Scientist: A tyrosine sits in a loop beside the strands of our target, a DUF503 domain-containing protein.

The target sequence is: MIIYAEIECLLYESNSLKEKRSLIKKVLSKIKNDFNVSVAELDYHDLWQRTKLGIVTISNEKARAEKVIQSVLKMIDTFPELERTITEIERV

The starting minibinder is: MTLEELMEILESFGIRLSVSKLPDSSEPYRLKVEKGNRSPTLNFASEEELYDFVASFAKNELRRAAQ

The two are predicted to dock like this:
């Protein structure tokens, strides 16, 4: 079972592209370290107020793959600098 | 749902939206997003793109509240 998620976030406290990239690097690193997923920034690389992330996981059980994705979303929601505005999930 | 109804949903979560139209811009539909002391702005090329963003945002907040 493969689950793919695309999410968009607003960045509330970023005042420059440098600050945005530092925050996104931290978020991506934490996702990669804490969860069995592949993750990347997919769009808005040149905008300091927005980001789009792609997240994918594979498991032999649908429920396990869904739990992993939901756990990543909950972790992202713990960052006060981020507002998750769009969430699209595809079950491949 | 109308844009106004979606904006009312977000306001119930403490997120106030303001829409304006900028003259002579390739992305004239401006959305100001206010939450606490923060107010980032976004620009969209069309009313449809702005609506889709707000609809997705409201949907996401409703899902988070249900968890």

How should I read the trials?

Colleague: Every structure here, and every verdict on binding, is computed rather than measured. Each trial makes replacements in the working design, the best binder so far. The starting binder has no reliable placement on the target, so we cannot say what its residues touch.

Scientist: What does F57H/Q67W do, in the binder's second helix and at its tail?

Colleague: It ranks lower than the start. With a more polar ring at 57 and a bulky one at the tail, the placement stays uncertain.

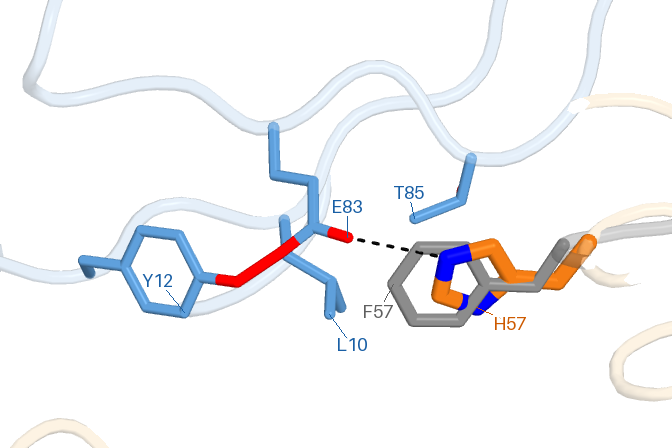
F57H with target Leu10, Tyr12, Glu83 and Thr85; the old side chain is gray, the new one orange and target residues blue. Only one of the repeated predictions is pictured each time, with dashes for its possible hydrogen bonds; only those that persist from model to model count as bonds in the text.

Scientist: And L42M/R64I, in the third strand and second helix?

Colleague: Predicted binding is weaker. Methionine adds flexibility and isoleucine removes a charge, but no dependable contacts explain the result.

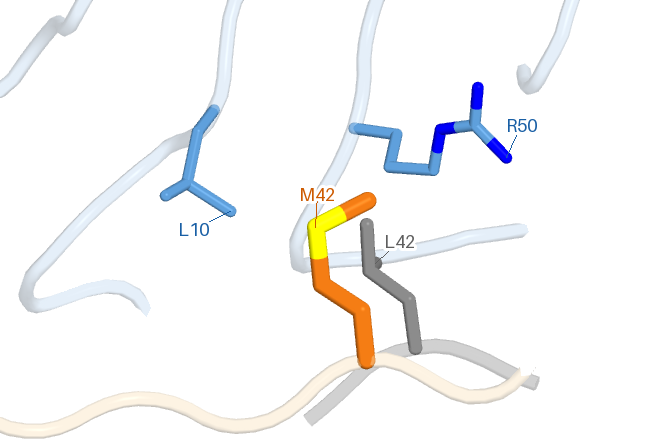
L42M with target Leu10 and Arg50.

Scientist: What about L42E/R64A at the same positions?

Colleague: That also ranks below the start. The binder becomes more negative and still has no clear docking position.

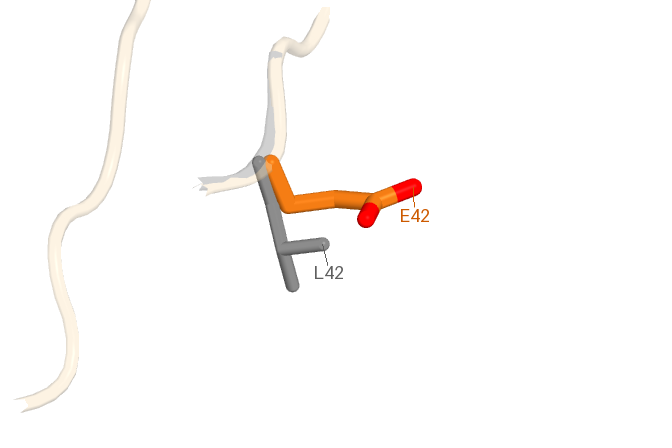
L42E, with the old binder overlaid on the new pose and no target residue near enough to draw.

Scientist: How does R38Q/S56D/F57I fare, across that strand and helix?

Colleague: It ranks lower, its placement unresolved. Aspartate and isoleucine are not ideal helix formers, which might contribute.

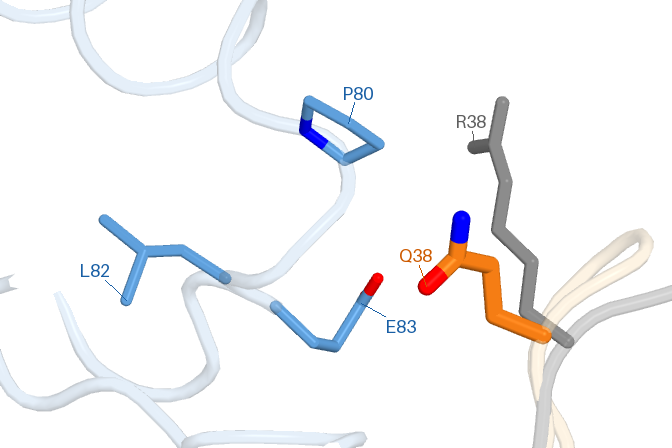
R38Q with target Pro80, Leu82 and Glu83, the old binder overlaid on the new pose.

Scientist: Suppose only the helix changes, with F57Q/N60G?

Colleague: Predicted binding weakens. No trustworthy interface appears; losing an aromatic ring and adding a flexible glycine may loosen the helix.

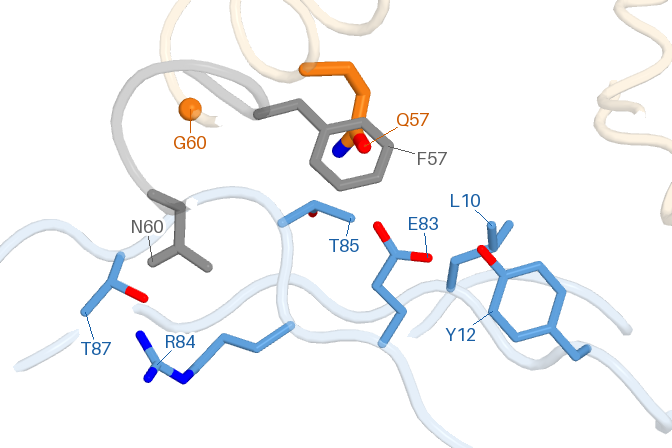
F57Q/N60G with target residues including Tyr12, Glu83, Thr85 and Thr87.

Scientist: F44H/F53T/N60Y replaces a strand phenylalanine and a helix phenylalanine, and adds a tyrosine. What happens?

Colleague: It ranks lower, with no convincing pose. Making two hydrophobic positions more polar could cost packing.

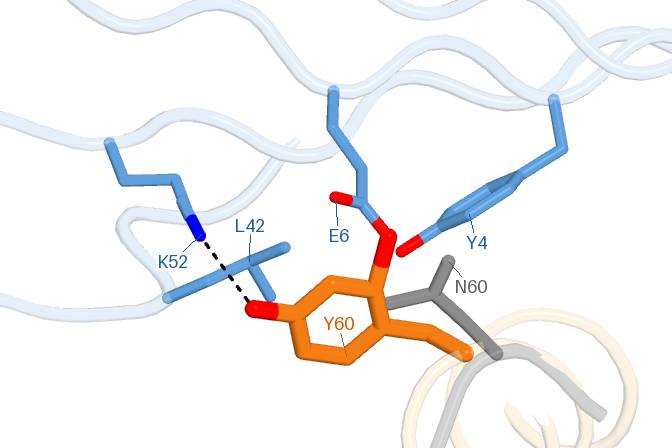
N60Y with target Tyr4, Glu6, Leu42 and Lys52, the old binder overlaid on the new pose.

Scientist: And V33F/R38I, adding hydrophobic surface to the second and third strands?

Colleague: Binding is predicted to be weaker. The extra nonpolar surface does not settle the binder anywhere.

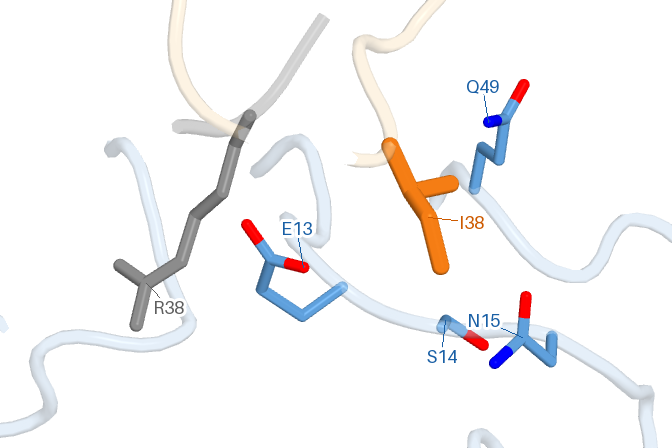
R38I with target Glu13, Ser14, Asn15 and Gln49, the old binder overlaid on the new pose.

Scientist: What if V33P/P40E puts a proline in the second strand and removes one from the third?

Colleague: The design ranks lower and its contacts remain unknown. Proline lacks a backbone amide hydrogen, so Pro33 may disturb strand pairing.

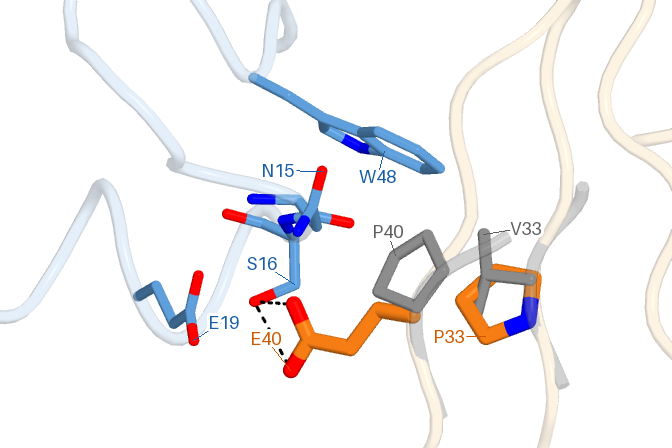
V33P/P40E with target Asn15, Ser16, Glu19 and Trp48, the old binder overlaid on the new pose.

Scientist: How about S56A/F57L/R64D, all in the second helix?

Colleague: Weaker predicted binding, although position 57 stays hydrophobic. Without a reliable pose, the cause is unclear.

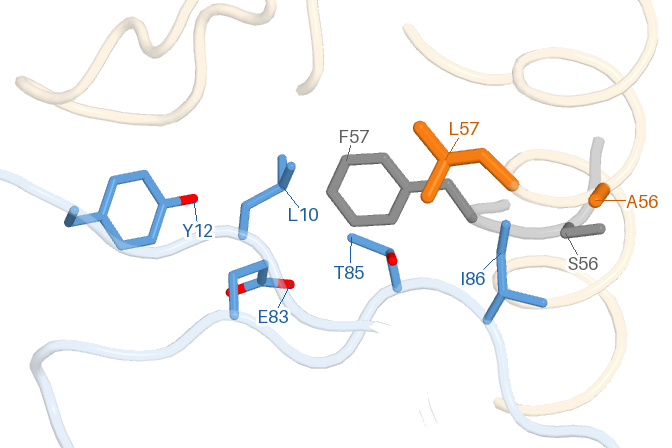
S56A/F57L with target Leu10, Tyr12, Glu83, Thr85 and Ile86.

Scientist: And R38Q/S56F, removing a strand charge and adding a ring to the helix?

Colleague: This pair ranks below the start, with no credible interface to show why.

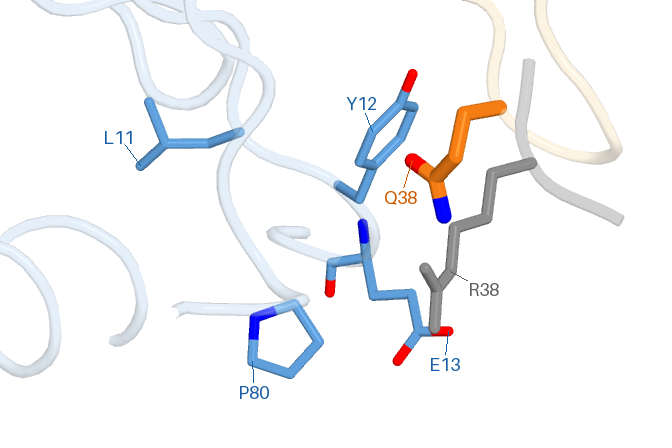
R38Q with target Leu11, Tyr12, Glu13 and Pro80.

Scientist: K35E/F44N/F57M reverses a charge in the second strand and removes two rings. What follows?

Colleague: Predicted binding is weaker and the docking stays doubtful. Lost aromatic packing is one possible cause.

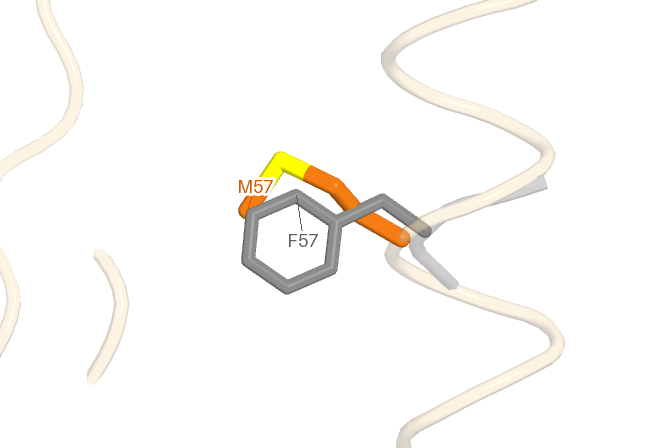
F57M, with the old binder overlaid on the new pose and no target residue within drawing range.

Scientist: What about P40K/F57V/E61P, in the third strand and second helix?

Colleague: It ranks lower, so the start remains the working design. The pose is unsettled, and Pro61 may kink the helix.

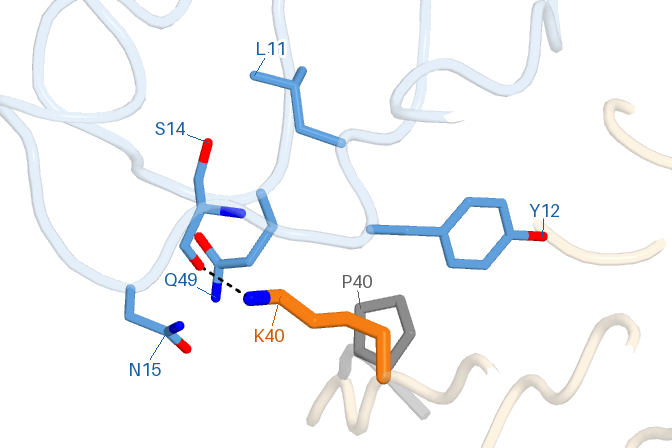
P40K with target Leu11, Tyr12, Ser14, Asn15 and Gln49.

Scientist: F53Y/E61K adds a hydroxyl and reverses a charge in that helix. How does it do?

Colleague: Neither old residue has contacts we can trust. The variant ranks far higher and becomes the working design, now with a well-defined pose. Binder Tyr53 rests against target Arg50, Thr85 and Ile86 and hydrogen-bonds to Thr85, while binder Lys61 forms a salt bridge with target Glu83.

Tyrosine plausibly suits this partly polar strand surface by offering both a ring and a hydroxyl, and lysine may turn repulsion into attraction. Since they arrive together, neither gets sole credit.

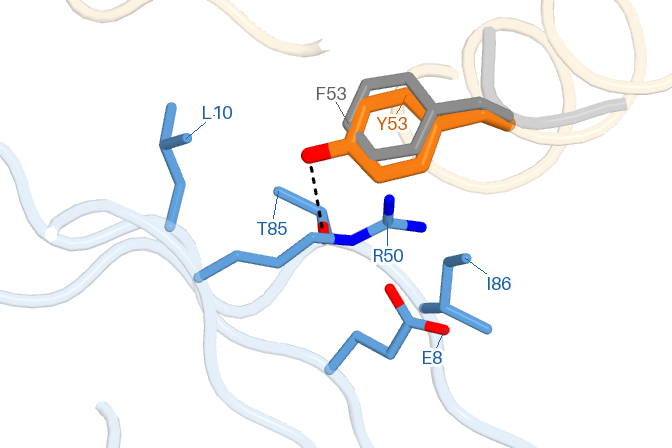
F53Y with target Glu8, Leu10, Arg50, Thr85 and Ile86.

Scientist: From there, what does K35R/R38S do in the strands?

Colleague: Both old residues touch target Tyr12. Binder Lys35 also forms a salt bridge with target Glu83, and binder Arg38 with target Glu13. Predicted binding becomes much stronger, and both replacements carry forward.

Arg35 and Ser38 still lie against Tyr12, and they hydrogen-bond to the target backbone at Pro80 and Tyr12, respectively. The backbone of binder Thr41 gains a hydrogen bond to target Gln49. Both salt bridges disappear, so a better fit against the target's loops may outweigh them.

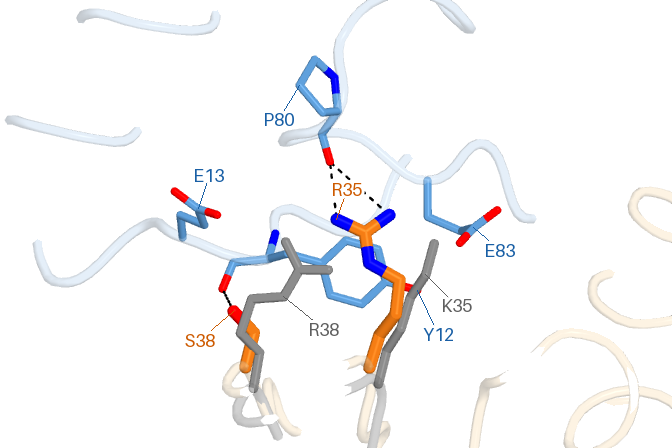
K35R/R38S with target Tyr12, Glu13, Pro80 and Glu83.

Scientist: And S38D/L42K, putting two charges in the third strand?

Colleague: Binder Ser38 touches target Tyr12 and bonds to its backbone, while binder Leu42 sits against target Leu10 and Arg50. The variant ranks far lower and is dropped, and its placement is no longer reliable. Asp38 might repel target Glu13, while Lys42 might be repelled by target Arg50; either could be responsible.

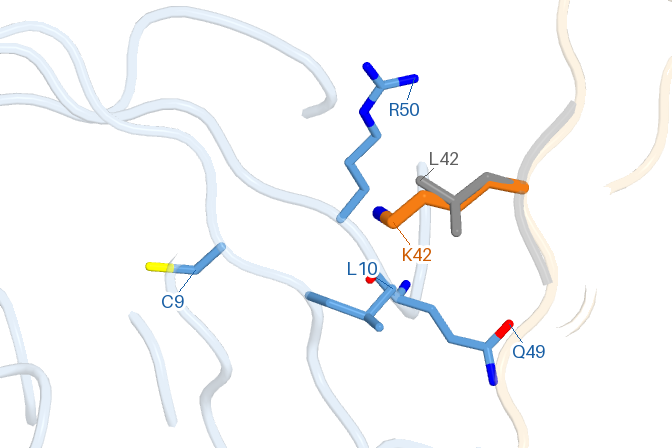
L42K with target Cys9, Leu10, Gln49 and Arg50, the variant overlaid on the earlier design's pose.

Scientist: What happens with P40A/N60L/R64E?

Colleague: In the binder's strand, Pro40 touches target Leu10, Tyr12 and Gln49. In its helix, Asn60 hydrogen-bonds to target Thr87 and the Thr85 backbone, while Arg64 pairs with target Asp77 but lies near the positive Arg84. Predicted binding is stronger, and all three replacements join the working design.

Ala40 keeps proline's neighbors, Leu60 lies along the target strand from Arg84 to Thr87, and Glu64 forms a salt bridge with Arg84, though near the negative Asp77. Elsewhere, binder Ser39 gains a backbone-to-backbone hydrogen bond with target Glu13, binder Val33 reaches Tyr12, and binder Arg35 pairs with Glu83, while binder Leu42 loses Leu10. Removing proline may let the strand adjust, and leucine may cover more surface, but their effects are not separated.

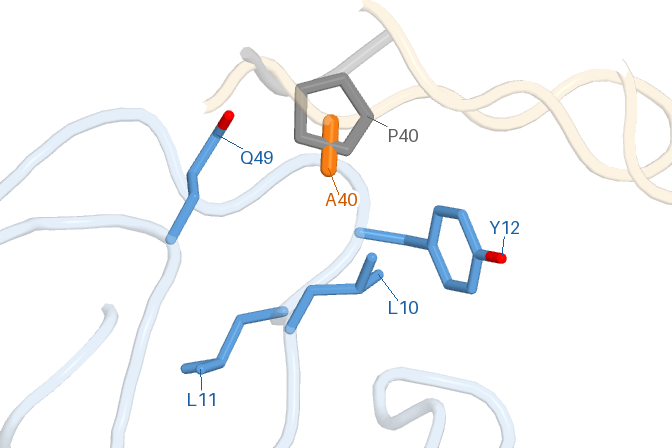
P40A with target Leu10, Leu11, Tyr12 and Gln49.

Scientist: How about S38Y/E64W, with an aromatic in both strand and helix?

Colleague: Ser38 touches target Tyr12, and Glu64 has its bridge to target Arg84. This trial ranks lower, so the working design stands. Tyr38 keeps Tyr12 and reaches target Pro80; Trp64 meets target Leu73 and Lys74 and hydrogen-bonds to Asp77. These added contacts may not compensate for the lost salt bridge or the extra bulk beside the loop.

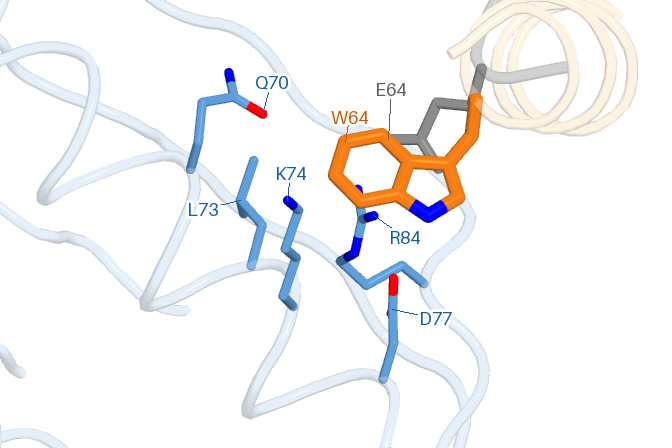
E64W with target Gln70, Leu73, Lys74, Asp77 and Arg84.

Scientist: And V33E/L60E/K61R?

Colleague: Binder Val33 touches target Leu10 and Tyr12, Leu60 covers target Arg84 through Thr87, and Lys61 pairs with target Glu83. Predicted binding is far weaker, and the replacements are discarded. No dependable pose remains. Arginine preserves the charge at 61, so the likelier problem is placing glutamates where nonpolar side chains were packed, though the trial does not isolate that.

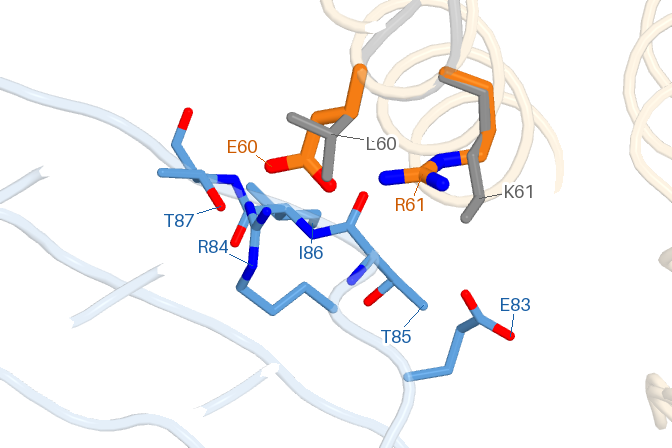
L60E/K61R with target Glu83 through Thr87, the variant overlaid on the earlier design's pose.

Scientist: Which design is best overall?

Colleague: The one carrying K35R/R38S/P40A/F53Y/N60L/E61K/R64E, which ranks far higher than the start and has a confidently predicted interface.

Its sequence is: MTLEELMEILESFGIRLSVSKLPDSSEPYRLKVERGNSSATLNFASEEELYDYVASFAKLKLREAAQ

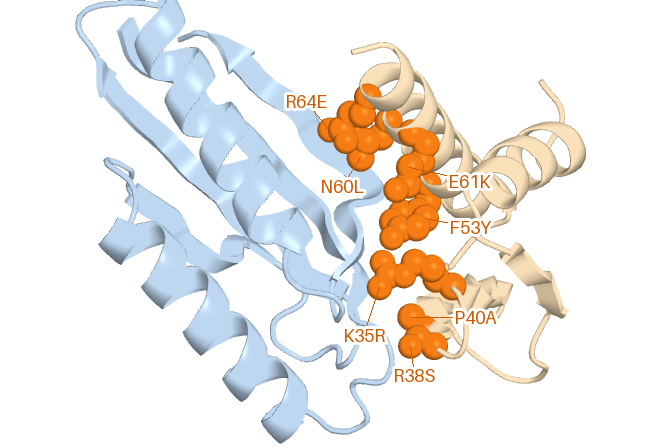
The final complex, with the target pale blue, the binder pale orange and side chains that differ from the start as orange spheres.

Scientist: So what does this target want from a binder?

Colleague: The predictions favor a helix along the target strand from Glu83 to Thr87, with a hydrogen-bonding aromatic at binder position 53 and a nonpolar side chain at 60. Binder Phe57 lies against target Glu83 and Thr85, and every variant replacing it ranks lower, though always with other edits and without a reliable pose. Positive side chains at binder 35 and 61 complement target Glu83, and a negative one at 64 complements Arg84.

Around target Leu10, Tyr12 and Arg50, the predictions favor nonpolar residues at binder 33 and 42, small ones at 38 and 40, and backbone hydrogen bonds from 39 and 41 to target Glu13 and Gln49. They disfavor acids at 33 and 60, aspartate at 38 with lysine at 42, and bulky aromatics at 38 and 64. Every trial changes several residues, so these preferences hold most firmly as combinations.